# Fitting a minibinder to a GAF domain-containing protein

The target is a GAF domain-containing protein from Nevskiaceae, possibly just one domain of it. The binding site joins a largely hydrophobic helical surface to neighbouring strands and charged loops.

Target sequence: MLRGLQSAIAWTSSASEPAQQVLRNTLRSACDVIGADAGFTLQTREDAVFEVACANRLGPTQLLDAVLGRAASALHRALVFGELGLADPAGSALTPDAEAAPAVVALPLDLGQRERGVLCLLRDDGPRGLSELDLEILGALADQAALALRASNQECALSKLAASLNAIGPQPA

The starting binder is a helical miniprotein of 66 residues: SKKEAFLDLFDRLNPKQFKFYIKIALIAQFNGLNKEEIIEEIDKSAEEEGDMDPEFVEEFKRIIAL

This is the structural model for those sequences.
């Protein structure tokens, strides 16, 4: 199927290469903080559809399965309500003060009022709970990711503006 | 605007509609779908679900078409 072939090829992200490098480093660091196996970021696109901005140790099929499965409740909380999303290994929502060890951590990204984003971490069962220090470090990493995406989106907007001004200018003087 | 219409819908998604929306968004990215193909995928996926609110489905398609 065409979808199978497209999934074997790396998907296109609108994030700039410098932003993608920051996101890769940030995802790796976030995974190390809590012992997560994989992670990814989502952001809104200009066409009002979400995209995967970056992924760590996940292909498209695995990412779709996680998003539609065990990560769904945490992602919903982060993307729709702008709140920390936590889920157990079965995908059941956890409160932030629960003693249970989350298998999914979805951190909302502050990309500006009209933009939605999330940094999502996936870890297998058996890990320890999250301390307040873990959450503070993850919050700082999420802020770093958000800054990289905001800079990338601003650079893209400026490039589009510059192109528009050139298109309306007189022909070569 | 398209973004404002999207955000108005997005903020009202229940968990089932959220999963449907994100599924469509990622399939579109991974396969490079255009507007018509996204609308076809919405209809196909809504029929497979069988109980998706038709008002939600039509609003989603309307926003994609903008």
């Amino acid at each position: 199927m065409l979808r199978g072939l497209q999934s074997a090829i790396a998907w296109t992200s609108s994030a700039s290469e410098p932003a993608q490098q920051v996101l890769r480093n940030t995802l790796r660091s976030a995974c190390d903080v809590i012992g997560a196996d994989a992670g990814f970021t989502l952001q809104t696109r200009e066409d009002a559809v979400f995209e995967v901005a970056c992924a760590n140790r996940l292909g498209p099929t695995q990412l779709l399965d996680a998003v539609l499965g065990r990560a769904a409740s945490a992602l919903h909380r982060a993307l729709v309500f702008g709140e920390l999303g936590l889920a157990d290994p079965a995908g059941s929502a956890l409160t932030p003060d629960a003693e249970a060890a989350p298998a999914v951590v979805a951190l909302p990204l502050d990309l500006g009022q009209r933009e939605r984003g999330v940094l999502c971490l996936l870890r297998d069962d058996g890990p320890r709970g999250l301390s307040e220090l873990d959450l503070e470090i993850l919050g700082a990493l999420a802020d770093q990711a958000a800054l990289a995406l905001r800079a990338s989106n601003q650079e893209c907007a400026l490039s589009k503006l510059a192109a528009s001004l050139n298109a309306i200018g007189p022909q070569p003087a | 605007s398209k973004k404002e219409a999207f955000l108005d819908l997005f903020d009202r998604l229940n968990p089932k509609q959220f999963k449907f929306y994100i599924k469509i968004a990622l399939i579109a990215q991974f396969n490079g779908l255009n507007k018509e193909e996204i609308i076809e995928e919405i209809d196909k996926s809504a029929e497979e679900e069988g109980d998706m609110d038709p008002e939600f489905v039509e609003e989603f398609k309307r926003i994609i078409a903008l």

Every structure and outcome here reflects a computed view of the interface, not a laboratory measurement. Each design is made from the best one so far, which we call the baseline.

## Helix 2 along the target's hydrophobic face

Variant K19V is predicted to behave much like the starting binder. The lysine lies against target L68 and A72 and hydrogen-bonds to the L68 backbone. Valine keeps only the packing with L68, so the hydrogen bond appears dispensable. The baseline stays.

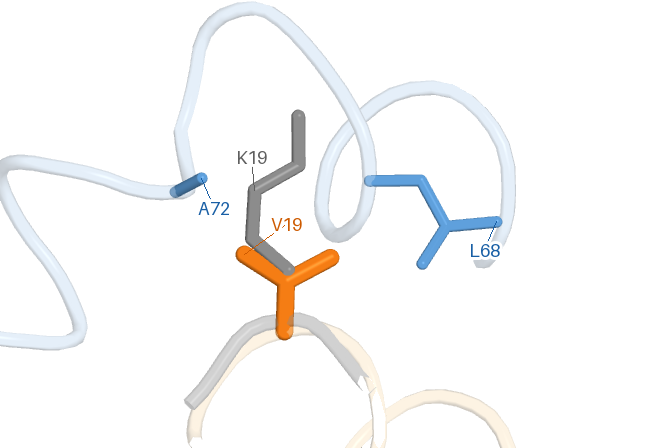
K19V beside target L68 and A72, with the old side chain gray, the new one orange and target residues blue. These views use one predicted model apiece and draw its polar contacts as dashes; the description keeps to bonds found in a majority of the models.

Against this target, L26F is modelled as a worse binder than the baseline. Leucine touches target L64 and V67, and phenylalanine also reaches L42, V52 and L63. More contact need not mean a better fit, and the rigid ring may be too bulky here. Leucine is retained.

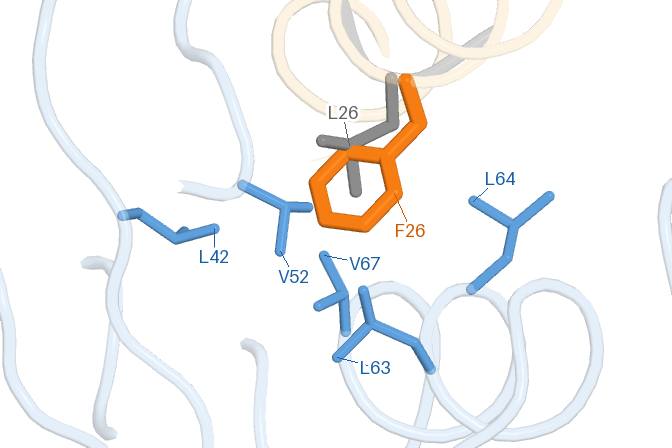
L26F among target L42, V52, L63, L64 and V67.

The L26Y + F30S + G32Q change seems to hurt predicted binding badly and is dropped. Tyrosine leaves target V67 for W11 and P60, hydrogen-bonding to the P60 backbone. Serine gives up the phenylalanine's contacts with target W11, V52 and P60, while binder position 32 stays off the interface. A ring at 26 is again suspect, but the mutations cannot be separated.

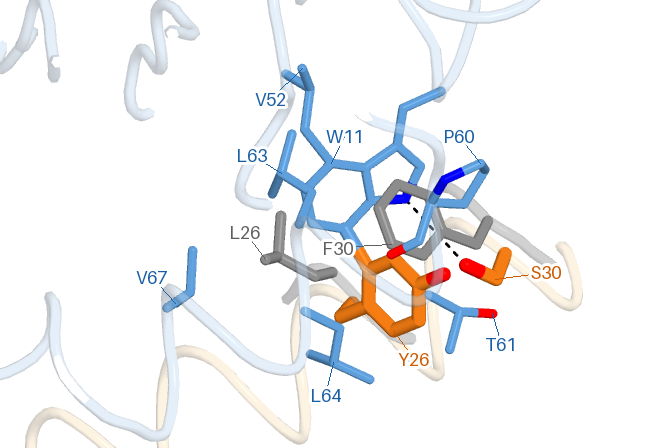
L26Y + F30S near target W11, V52, P60, L64 and V67.

Adding F18L + I22L + A25S should make binding tighter, and this becomes the baseline. Binder L18 keeps target H76 but loses L75, L79 and V80, while binder L22 holds target F50 and V67 and picks up L79. Serine preserves alanine's contact with target F50, adds V49 and hydrogen-bonds to the F50 backbone. A small hydroxyl plausibly suits that strand, though no single mutation can take the credit.

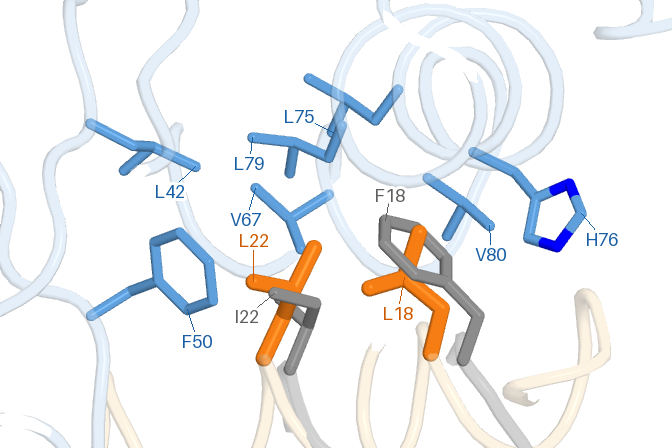
F18L + I22L with target F50, V67, L75, H76, L79 and V80.

## The start of helix 2 and the supporting scaffold

Predicted binding after E40A is about the same. Neither side chain at this position in binder helix 3 makes lasting contact with the target, and the mutation is not kept.

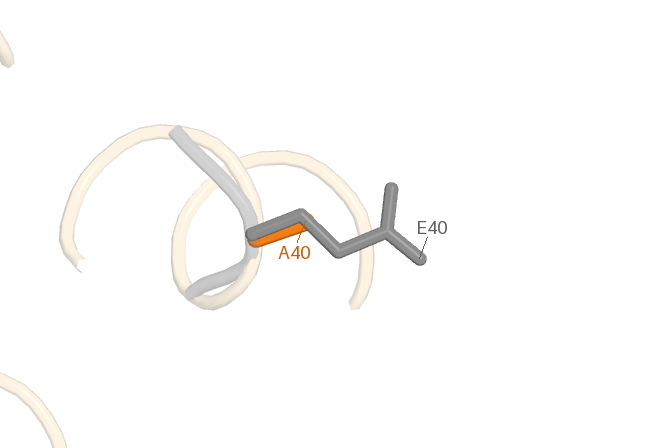
E40A, with no target residue close enough to draw.

Variant N14D behaves in the model like the baseline and is also left behind. Asparagine and aspartate both merely graze target H76 from the loop before binder helix 2, so the new charge probably has little to act on.

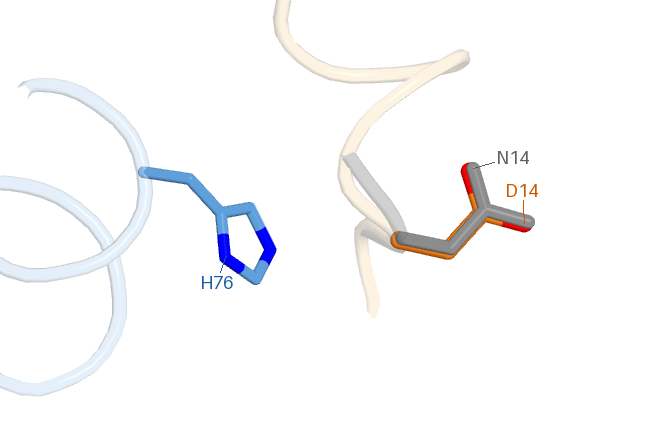
N14D beside target H76.

The L18F variant is predicted to bind the target better than the baseline does. Leucine reaches only target H76, whereas the restored ring also covers L75, L79 and V80, a hydrophobic patch that seems to reward a broad side chain. The earlier gain therefore probably came from I22L, A25S or both, and the new baseline carries just those two mutations.

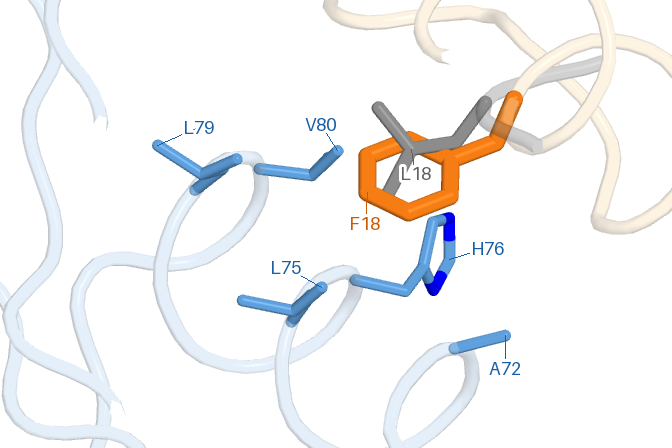
L18F against target L75, H76, L79 and V80.

The L22W + Q29S + I64F change appears to hurt severely in the prediction and is discarded. In the baseline, binder L22 meets target F50 and V67, binder Q29 bonds to the backbone of target T12 and V52, and binder I64 touches target A48. The variant cannot be placed reliably, so there are no new contacts to read. Crowding by tryptophan and loss of glutamine's reach are both plausible causes.

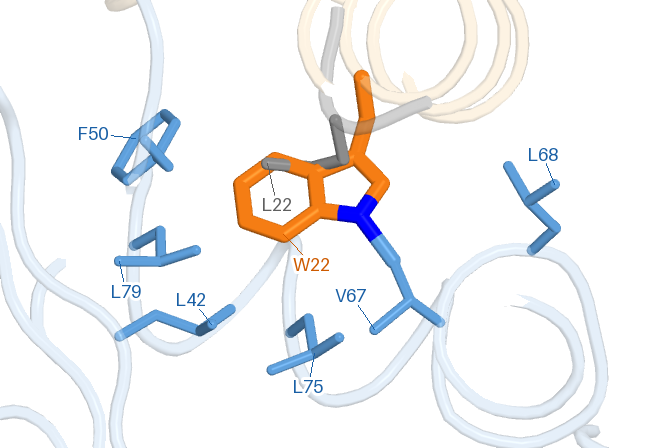
L22W with target L42, F50, V67, L68, L75 and L79.

Adding F60Y to the binder should weaken predicted binding, so phenylalanine stays. Neither ring at this helix 4 position engages the target steadily, and the contacts do not explain the loss. The hydroxyl might disturb the binder's own packing.

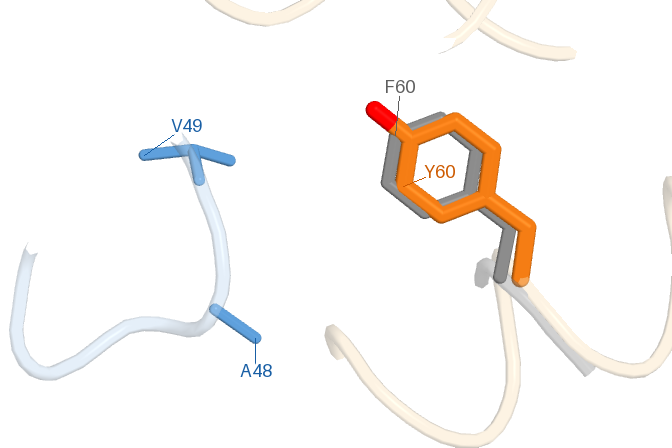
F60Y with target A48 and V49.

## Helix 1 and the surface around target F50

Computed binding after F10V is stronger, and the mutation joins the baseline. Phenylalanine spans target F50, L79 and V80, while valine touches only F50. Nearby, binder F6 gains target V49, binder K3 settles against target E115, and binder L7 trades target R116 for T44. The smaller side chain may let helix 1 seat more comfortably.

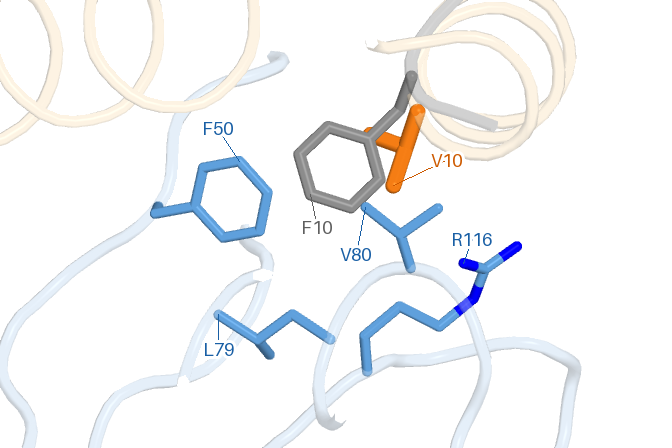
F10V near target F50, L79, V80 and R116.

Variant D8E is expected to behave as the baseline does and is not carried forward. Aspartate forms a salt bridge with target R114, which the longer glutamate loses. Binder K3 meanwhile gains one with target E46, so the original bridge may be either unimportant or compensated.

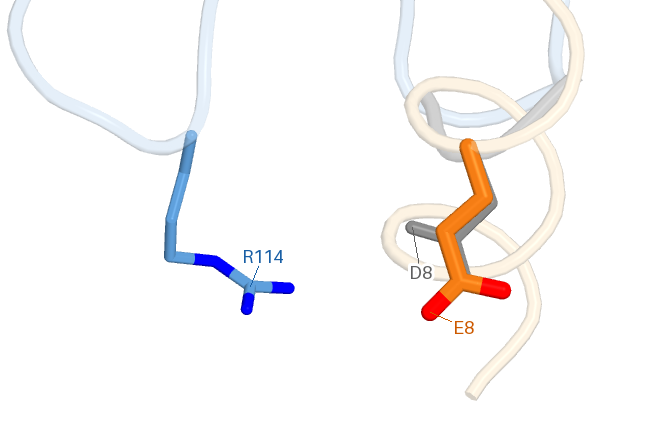
D8E beside target R114.

Toward the target, K19L + L26F + I64T is modelled as a far worse binder, and the baseline stands. Binder L19 still touches target L68 and A72 but cannot make lysine's hydrogen bond, and threonine loses isoleucine's contact with target A48. Binder F26 again extends to target L42 and L63. Since L26F was unfavorable alone, it probably accounts for some of the loss.

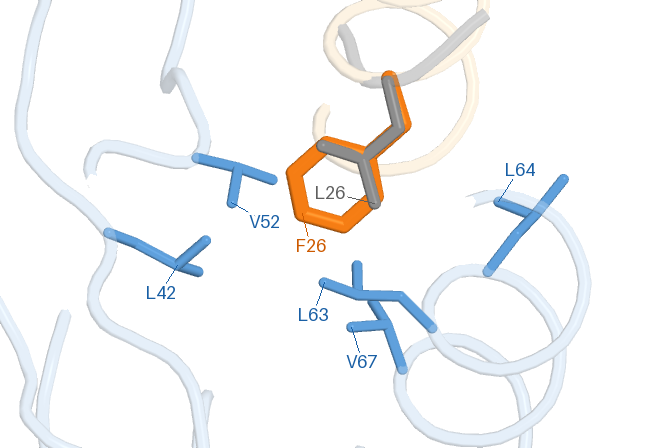
L26F with target L42, V52, L63, L64 and V67.

The E4D + F6R + L22H change seems to damage predicted binding greatly and is rejected. Binder D4 turns a glancing contact with target R114 into a salt bridge. Arginine pairs with target E115 and bonds to the R45 backbone, but abandons phenylalanine's contacts with T44, V49 and F50. Histidine puts a polar ring where leucine met target F50 and V67, also reaching L42. The new charge pairs apparently cannot repay the lost hydrophobic fit, though the blame cannot be divided.

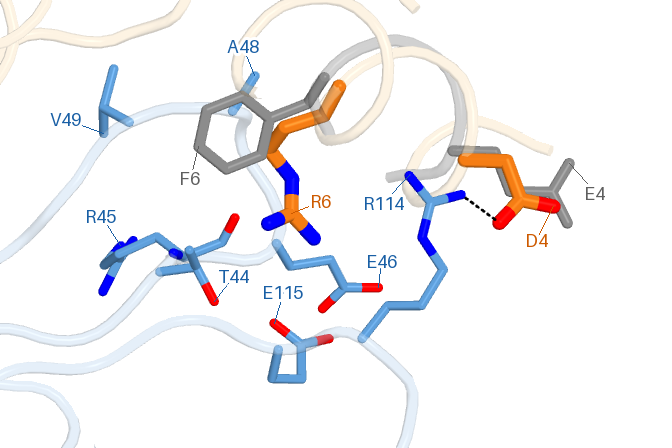
E4D + F6R near target T44, R45, A48, R114 and E115.

Adding V10Y is expected to make binding much weaker, so valine remains. Tyrosine keeps target F50, reaches L79 and R116, and hydrogen-bonds to the L79 backbone, yet binder K2, K3 and F6 each lose some contact. With valine outperforming both aromatics, the likely lesson is that bulk here displaces helix 1.

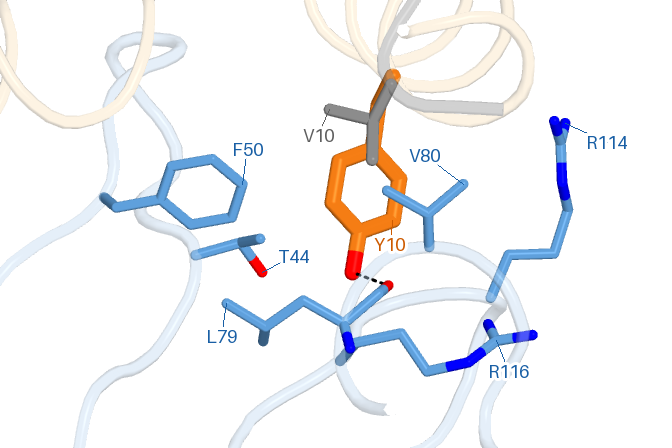
V10Y among target F50, L79, V80 and R116.

## The flanks of the interface

Modelled binding after F30A is about the same, and the baseline keeps phenylalanine. The ring covers target W11, V52, P60, L63 and L64, whereas alanine touches only L5 and W11. That broad contact apparently adds little, although binder L26 newly meets target W11 and may compensate.

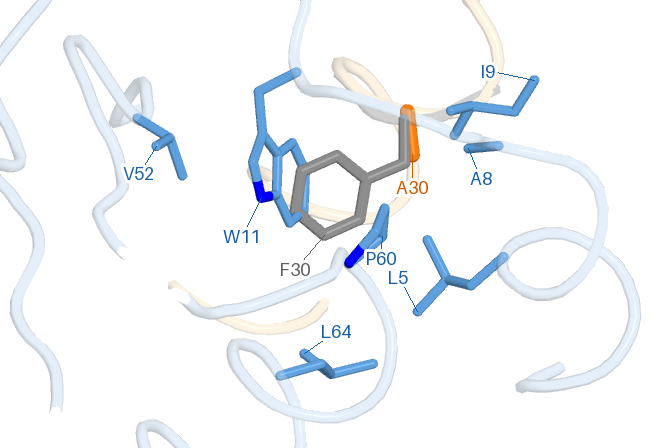
F30A near target L5, W11, V52, P60 and L64.

Variant F6L is predicted to be a compromised binder and is set aside. Phenylalanine lies across target T44, A48, V49 and F50, while leucine retains only A48. Arginine shed the same contacts, which suggests that this strand surface needs a broad, flat ring and that hydrophobicity alone is insufficient.

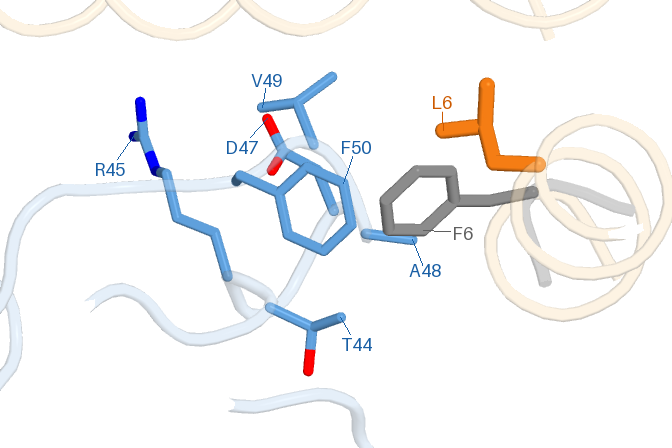
F6L against target T44, A48, V49 and F50.

For this target, Q29Y is computed to be a far worse binder than the baseline, which stays. Tyrosine preserves contact with target E51 and V52, including the V52 backbone hydrogen bond, but loses W11 and the bond to the T12 backbone. Glutamine's flexible amide, both donor and acceptor, seems better suited to linking that loop and strand.

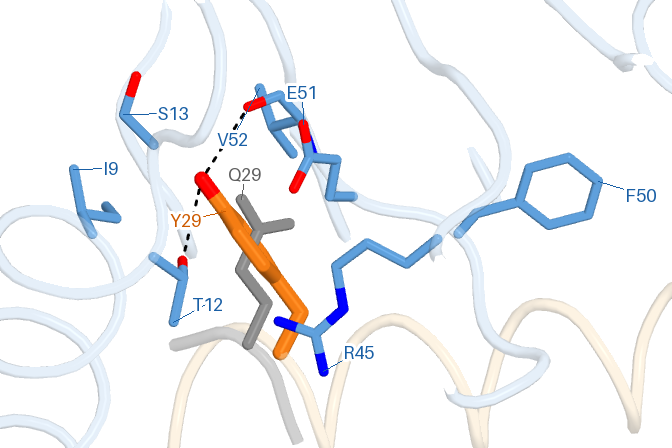
Q29Y beside target T12, E51 and V52.

The L13E + K19E + K23R change seems to hurt predicted binding and is not adopted. Binder position 13 loses its backbone hydrogen bond to target H76. Binder E19 keeps target A72 but lets go of L68, which arginine at 23 touches just as lysine did. K19V tolerated losing the L68 hydrogen bond, so the loop mutation or new acidic groups near a hydrophobic surface are likelier causes, though neither is isolated.

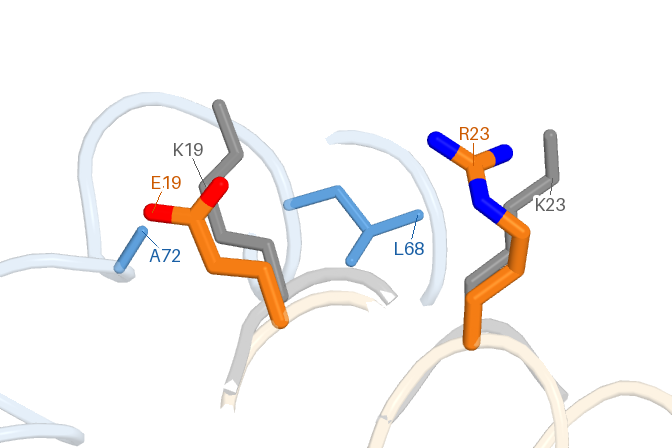
K19E + K23R beside target L68 and A72.

## The whole interface

The best design is F10V + I22L + A25S, which has a confidently modelled interface and is predicted to bind far better than the start.

Its sequence is: SKKEAFLDLVDRLNPKQFKFYLKISLIAQFNGLNKEEIIEEIDKSAEEEGDMDPEFVEEFKRIIAL

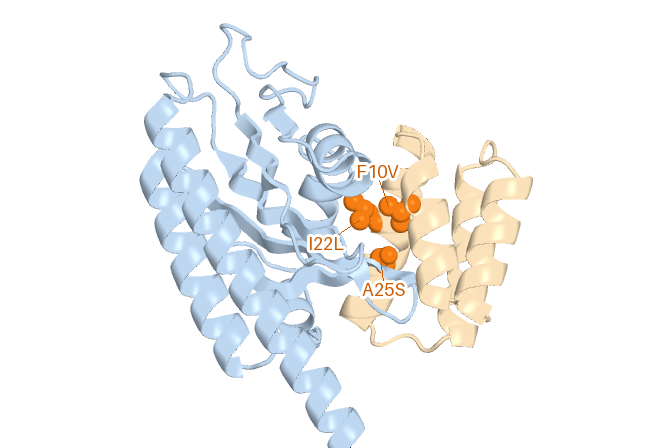
The final complex, with the target pale blue, the binder pale orange and side chains that differ from the start as orange spheres.

The predictions favor hydrophobic side chains sized to each position around target F50 and the adjoining helices. Aromatic rings suit binder position 6, over the target's strands, and position 18, over target L75, H76, L79 and V80. Binder position 10 does best with a compact valine, and 26 with leucine. Leucine at 22 and serine at 25 are favored as a pair. That serine and binder Q29 tie helix 2 to the target's backbone, and the glutamine is worth preserving.

Binder positions 8, 14, 19, 30 and 40 each tolerate the single mutation tried there. The predictions argue against rings at binder positions 10, 26 and 29, against leucine at 6 or 18, and against tyrosine at 60. Tryptophan and histidine at 22 are suspect too, though seen only in combinations. Above all, they discourage trading a well-fitted hydrophobic side chain for extra contacts or salt bridges.